Q: What is the target, and where does the binder sit on it?

A: It is a RelE/ParE family toxin from a type II toxin-antitoxin system of Parabacteroides, possibly one domain of the protein. The binder, a nanobody, is modelled against a mostly helical surface and a short stretch of strand.

Q: Here is the target sequence: MTCEWKKTAMAELTKATKYCAKTFGKRVAEKFLDSVDHQILLLAGNPLMGIHVPELDTSRRQYRTLLVHKLFKLVYYVDEKKSVLYIVSLWDVRRAPSTLISRIRKKKT

And the starting nanobody: QLQLVESGGGLVQAGGSMRLSCAASRNVYTFEVGWHRQAPGKQRELVAKIFQGNTDYADSVKGRFTISRDNTKNTVYLQMNSLKVEDTAVYYCAADSIALDTTYWGQGTQVTVSS

Co-folded model of the target and the binder:
């Protein structure tokens, strides 16, 4: 199955990676990005490995989360007709869950 | 940390075809991967690039070259058809990470198109 990053999710990855590079150095940031890329490869081979989170569901999409770092999880849904997994957020687990719900239901790009 | 190794270059007659491969040492899902070329005495120029499902080509190669990606093999391909003498160059693979603000380069592979 193909994995695709939505624009907003790619922006979140960039922000997290740049923060990591500034705070802990480029080598740590490279390892972080490599870990995310590795988890996406696993996810492409097993799209249902993430936890279904019914609180995030909309009428059209069922959302799953996958922890990719101790502080970050991927939020995604599967489009089985297109055989594509869409990553909609790289989410900081310390942020309030209500913020994630609001974001999923209001903004898509 | 990321290593790129090009292969598939060589000598080909004008009108012929050739496929280049760029093998990455790890997953590059979040990278824009592309092919650049440098002919003798000229500046290095972008030939083609791919990010997820989106491709882009230099005008000089549109309709003749096709970039593609196999993420299970961490490999990007450049299919070159209808080759011309002016396509003669060293072809370099590049992986560009916006998130790291870094470009990684391969060592290149020679393509020579004879008339």
């Amino acid at each position: 199955m193909t994995c695709e990053w939505k624009k907003t999710a790619m922006a979140e990855l960039t922000k997290a990676t740049k923060y990591c590079a500034k705070t802990f150095g480029k080598r740590v940031a490279e390892k972080f990005l490599d870990s995310v890329d590795h988890q996406i490869l696993l996810l492409a081979g097993n799209p249902l490995m993430g936890i279904h989170v019914p609180e995030l569901d909309t009428s059209r999409r069922q959302y799953r989360t996958l922890l990719v770092h101790k502080l970050f999880k991927l939020v995604y849904y599967v489009d089985e007709k297109k055989s594509v997994l869409y990553i909609v957020s790289l989410w900081d687990v310390r942020r309030a869950p209500s913020t994630l719900i609001s974001r999923i239901r209001k903004k898509k790009t | 940390q990321l290593q790129l190794v090009e292969s598939g270059g060589g000598l080909v007659q004008a009108g012929g075809s050739m496929r280049l491969s760029c093998a990455a040492s790890r997953n590059v899902y979040t990278f824009e991967v592309g092919w650049h070329r440098q002919a003798p005495g000229k500046q290095r120029e972008l030939v083609a690039k791919i990010f997820q499902g989106n491709t882009d080509y230099a005008d000089s190669v549109k309709g003749r070259f096709t970039i593609s990606r196999d993420n299970t093999k961490n490999t990007v391909y450049l299919q070159m058809n209808s080759l011309k003498v002016e396509d003669t160059a060293v072809y370099y693979c590049a992986a560009d990470s916006i998130a790291l603000d870094t470009t990684y380069w391969g060592q290149g592979t020679q393509v020579t198109v004879s008339s």

How are the candidates compared?

A: Each is set against the working design, the best so far. All structures and effects come from computation, with no experimental measurement. Numbering is sequential along each chain and follows no antibody scheme.

Q: What does L100Y do in CDR3, where Leu100 rests on the target's Thr17, Ala29, Glu30 and Leu33?

A: The candidate is inferior by the score. Its placement is too uncertain for contacts to explain why.

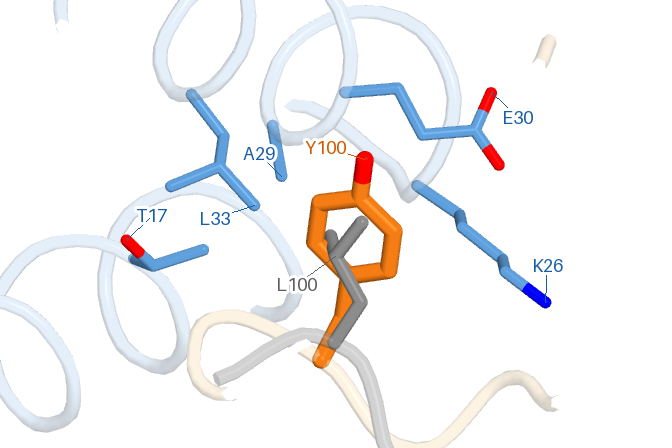
L100Y overlaid on the earlier pose near target Thr17, Glu30 and Leu33, with the old side chain gray, the new one orange and target residues blue. Here and below, any dashes link polar atoms that lie close in one sampled model; a bond that most other predictions lack is treated as absent in the text.

Q: In CDR1, Asn27 touches the target's Asp37 and Leu41. What about N27S?

A: The predicted effect is neutral, so Asn27 stays. Serine hydrogen-bonds to the backbone of Asp37 but loses Leu41, perhaps an even trade.

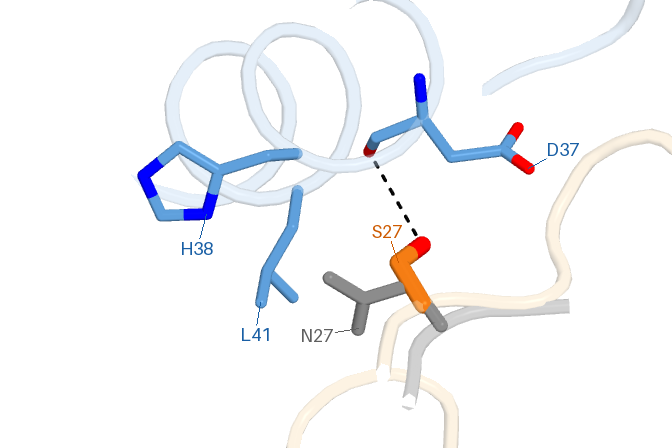
N27S beside target Asp37, His38 and Leu41.

Q: And T30Y? Thr30 lies against the target's Trp5, Leu13 and Asp37, hydrogen-bonding to Asp37 through both backbone and side chain.

A: This is predicted to destabilize the complex greatly. No reliable pose emerges, though a large ring plausibly cannot reproduce threonine's close hydrogen bonding.

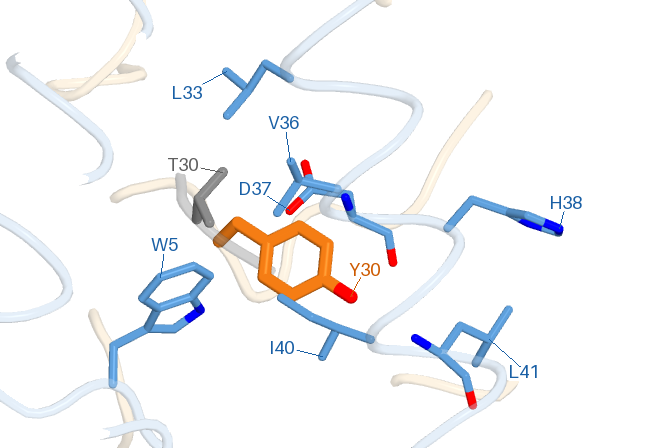
T30Y overlaid on the earlier pose, near target Trp5, Leu33 and Asp37.

Q: How does N27Y compare with asparagine and its contacts to target Asp37 and Leu41?

A: It is superior by the score and becomes the working design. Tyr27 keeps both contacts and adds the target's His38, probably because its ring covers more of the helix.

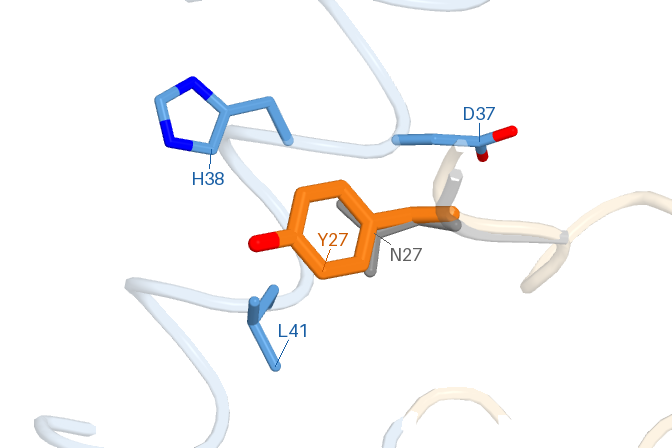
N27Y with target Asp37, His38 and Leu41.

Q: In CDR2, Gln52 touches the target's Glu4 and Trp5 and hydrogen-bonds to the Trp5 backbone. What follows from Q52H?

A: The predicted effect is negative. His52 meets target Trp5 and Met10, but the hydrogen bond and the Glu4 contact are gone, and the binder's Phe31 leaves target Leu33. Glutamine's flexible amide seems better suited to the strand backbone.

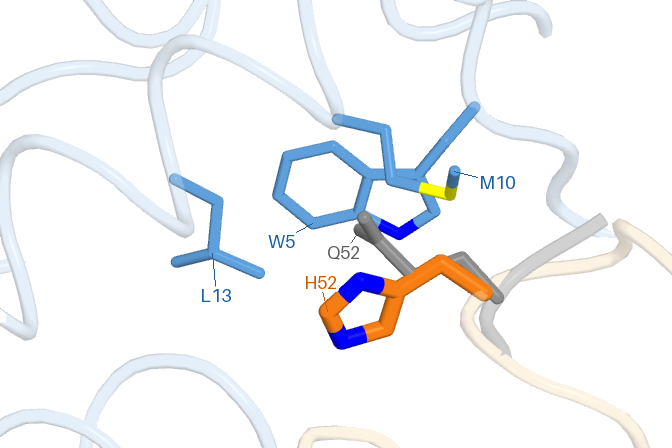
Q52H, with the old binder overlaid on the new pose, near target Trp5, Met10 and Leu13.

Q: What if Y27W and F51V come together? Tyr27 covers the target's Asp37, His38 and Leu41, and Phe51 leans on its Met10.

A: This candidate is expected to be a weaker binder, and neither replacement is kept. Trp27 retains Asp37 and Leu41 but misses His38, while the shorter Val51 has no lasting target contact. Either loss could be responsible.

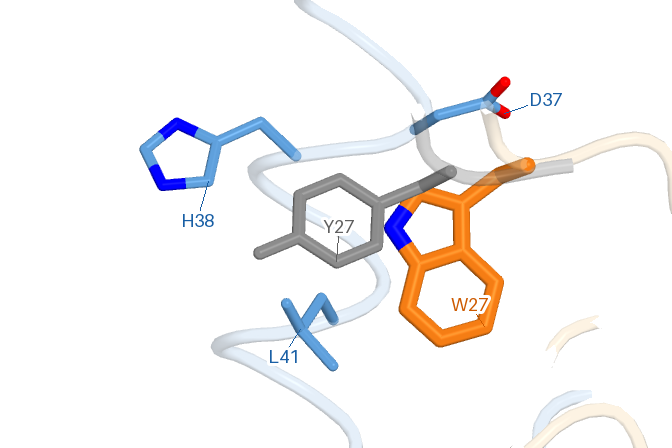
Y27W against target Asp37, His38 and Leu41.

Q: Ala99 in CDR3 touches the target's Thr17 and Leu33. How does A99Q fare?

A: It is predicted to stabilize the complex and joins Tyr27 in the working design. Gln99 lies along target Leu13, Thr14 and Thr17 and hydrogen-bonds to Thr14. Its reach and polar tip likely outweigh the contact that the binder's Leu100 loses with Thr17.

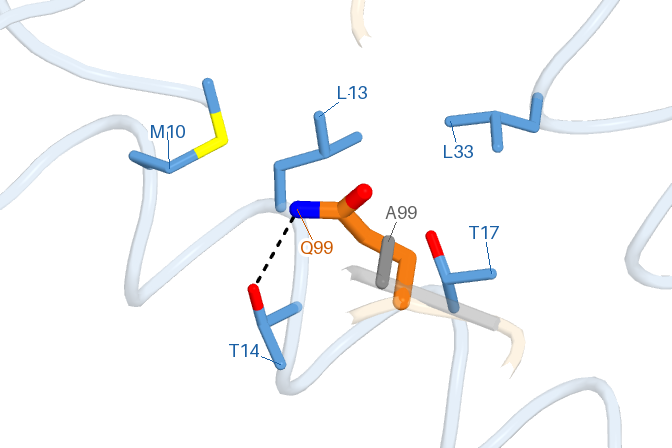
A99Q among target Leu13, Thr14, Thr17 and Leu33.

Q: What about R26Y with Q52K? Here Arg26 rests on the target's Asp34, and Gln52 still meets its Glu4 and Trp5.

A: The score is about level, so both are left out. Tyr26 touches target Glu30 and Asp34, whereas Lys52 loses the backbone hydrogen bond and only grazes Trp5 and Met10. The binder's Phe51 also leaves Met10, but its Tyr29, Leu100 and Tyr104 gain interactions with target Asp37, Thr17 and Glu30, respectively. Gains and losses may cancel.

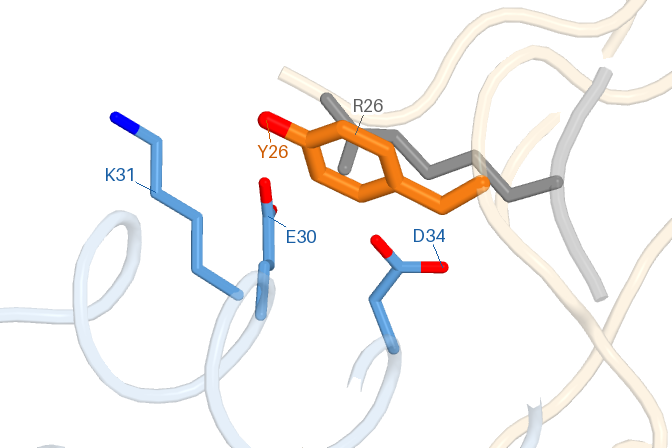
R26Y near target Glu30, Lys31 and Asp34.

Q: Tyr29 in CDR1 sits against the target's Asp37 and Ile40. What does Y29F do?

A: Predicted stability is essentially unchanged, and tyrosine stays. Phe29 keeps both contacts and adds target Leu41, suggesting that the hydroxyl contributes little.

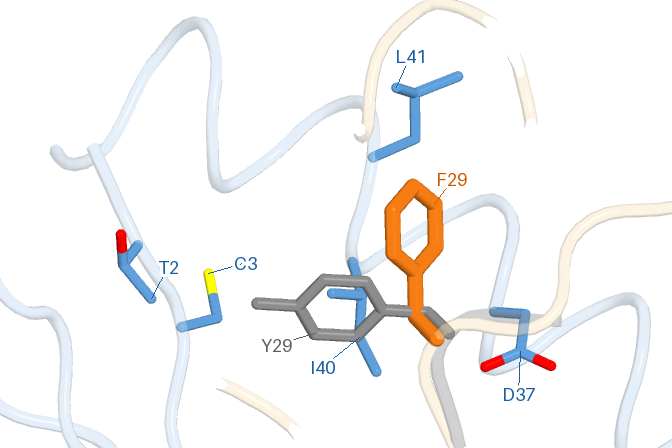
Y29F with target Asp37, Ile40 and Leu41.

Q: And S97M, at a CDR3 serine that just brushes the target's Leu33?

A: The predicted effect is strongly negative. Met97 reaches target Glu30 and Leu33, but other binder residues lose out: Phe31 leaves Leu33, Gln99 loses its hydrogen bond to Thr14, and Leu100 trades Glu30 for Thr17. The longer side chain probably displaces its neighbours.

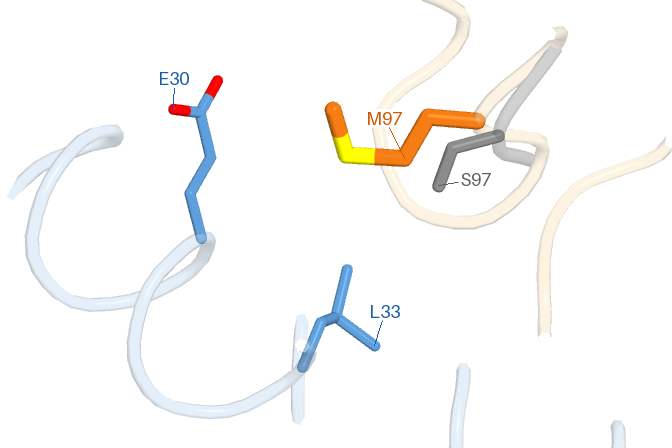
S97M beside target Glu30 and Leu33.

Q: What happens with Y29I plus G53S? Tyr29 touches the target's Asp37 and Ile40, while Gly53 in CDR2 has no consistent partner.

A: The candidate is expected to be a much stronger binder, and both replacements enter the working design. Ile29 contacts target Asp37 and Leu41, and its backbone hydrogen-bonds to Asp37. Ser53 adds a hydrogen bond to target Glu4. A compact branched residue may seat CDR1 better while the hydroxyl secures CDR2, but their contributions cannot be separated.

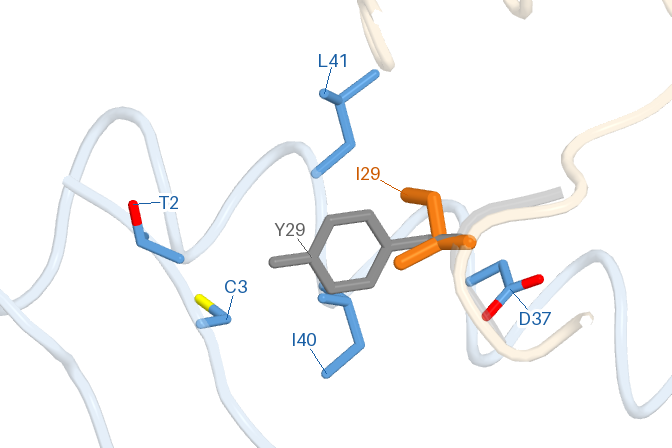
Y29I near target Asp37, Ile40 and Leu41.

Q: With Ser53 hydrogen-bonded to the target's Glu4, what does S53R change?

A: It is comparable by the score, so serine remains. Arg53 forms a salt bridge with Glu4 and touches target Thr2 and Val84, and the binder's Ile29 picks up Ile40. The cost of immobilizing and desolvating arginine may offset these additions.

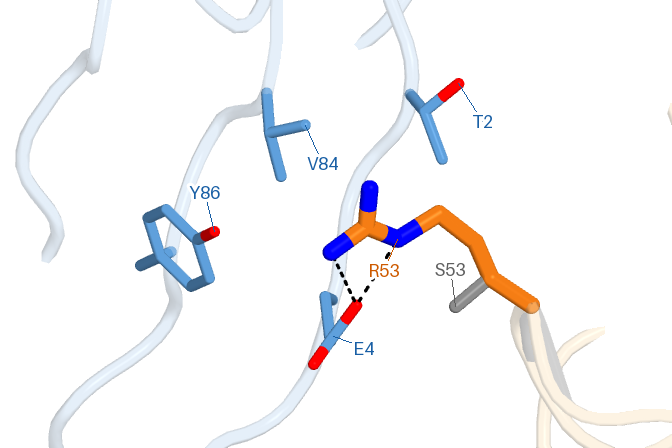
S53R with target Thr2, Glu4 and Val84.

Q: Suppose Y27N and Q99A are combined. Tyr27 now has a backbone hydrogen bond to target Asp34 besides touching Asp37, His38 and Leu41. Gln99 spans target Leu13, Thr14, Thr17 and Leu33, bonding to Thr14.

A: That pair is far inferior by the score. Asn27 keeps only Asp37, and Ala99 touches Thr14 and Thr17 without a hydrogen bond. The binder's Ile29 gains target Ile40 and its Leu100 gains Thr17, apparently too little to compensate. This agrees with the earlier single replacements at both positions.

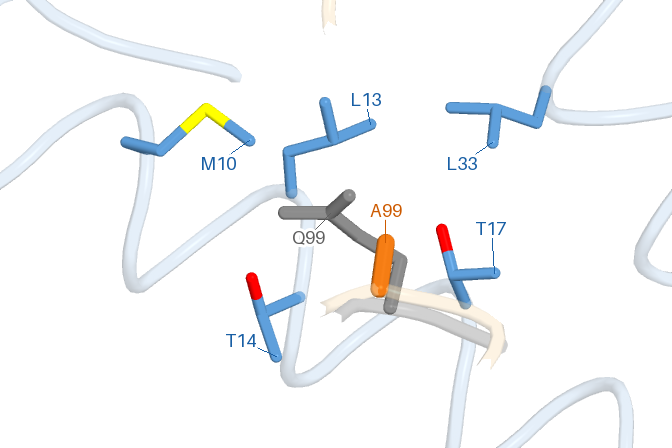
Q99A near target Leu13, Thr14, Thr17 and Leu33.

Q: How does L100Y behave in this working design, where Leu100 contacts the target's Ala29, Glu30 and Leu33?

A: It is predicted to destabilize the complex substantially. Tyr100 touches target Thr17, Lys26, Glu30 and Leu33 but leaves Ala29, and the binder's Gln99 loses its hydrogen bond to Thr14. The ring may be too bulky to fit without shifting CDR3.

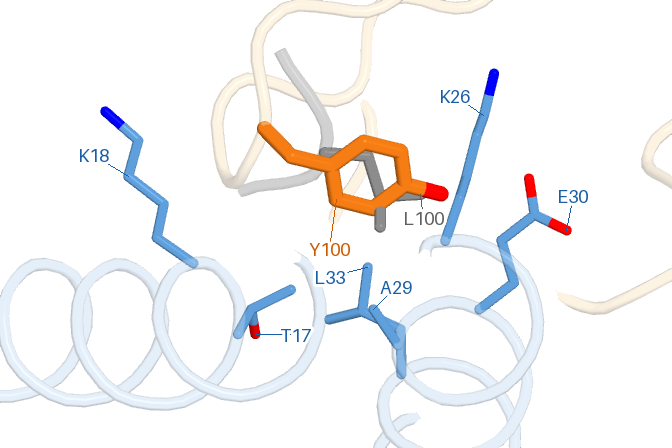
L100Y among target Thr17, Lys26, Ala29, Glu30 and Leu33.

Q: What about I29R with Q99A? Ile29 meets the target's Asp37 and Leu41, and Gln99 bonds to its Thr14 while touching Leu13, Thr17 and Leu33.

A: A much weaker binder is expected. The binder's Arg29 and Arg26 form salt bridges with target Asp37 and Asp34, respectively, yet the hydrogen bonds from binder positions 27, 29 and 30 to those aspartates disappear. Ala99 keeps only Thr14 and Thr17, with no hydrogen bond. Charge pairing seems unable to cover these losses, though neither replacement can be blamed alone.

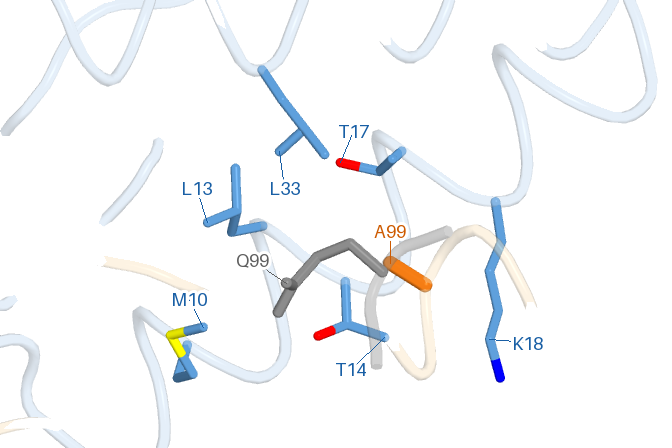
Q99A with target Leu13, Thr14, Thr17 and Leu33.

Q: And T30Y in this setting, with Thr30 still against the target's Trp5 and Leu13 and hydrogen-bonded to its Asp37?

A: The predicted effect is large and negative. Tyr30 touches target Leu13, Leu33 and Asp37 but loses Trp5 and the hydrogen bonds. The binder's Tyr27 loses its bond to Asp34, Ile29 its packing against Asp37, and Phe31 its contact with Leu33. This suggests that the ring pushes CDR1 out of position.

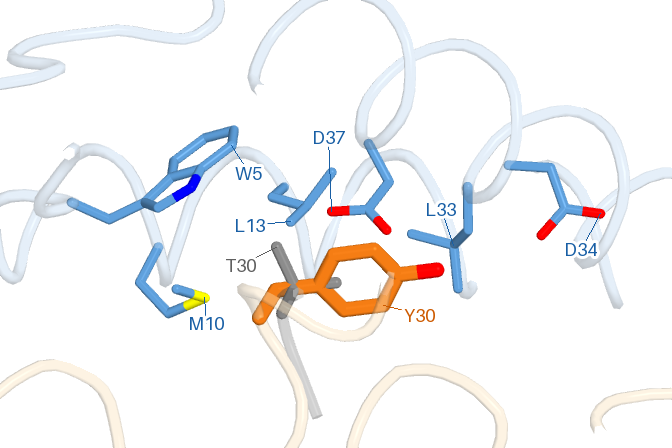
T30Y among target Trp5, Leu13, Leu33 and Asp37.

Q: Which design is best overall?

A: The one carrying N27Y, Y29I, G53S and A99Q. It is far superior to the start by the score, and its interface is predicted with confidence.

Its sequence is: QLQLVESGGGLVQAGGSMRLSCAASRYVITFEVGWHRQAPGKQRELVAKIFQSNTDYADSVKGRFTISRDNTKNTVYLQMNSLKVEDTAVYYCAADSIQLDTTYWGQGTQVTVSS

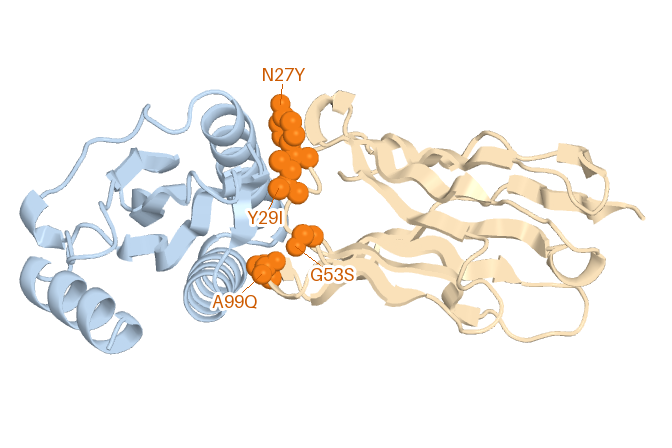
The final complex, with the target pale blue, the binder pale orange and the side chains that differ from the start as orange spheres.

Q: What does this target want from a binder?

A: In CDR1, the predictions favor Tyr27 across the target's Asp37, His38 and Leu41, with a compact Ile29 and a small, polar Thr30 hydrogen-bonding to Asp37. In CDR2, they favor an aromatic Phe51 on target Met10, the Gln52 amide at the Trp5 backbone, and a polar partner for Glu4 such as Ser53. The support for Ile29, Phe51 and Ser53 comes from paired replacements.

In CDR3, the preferred arrangement has Gln99 reaching target Thr14 and an aliphatic Leu100 on Ala29, Glu30 and Leu33, while the binder's Thr102 and Tyr104 hydrogen-bond to target Lys26 and Glu30.

The predictions argue against tyrosine at binder positions 30 and 100, methionine at 97 and histidine at 52. Extra bulk or salt bridges bring no predicted benefit in candidates that give up existing hydrogen bonds.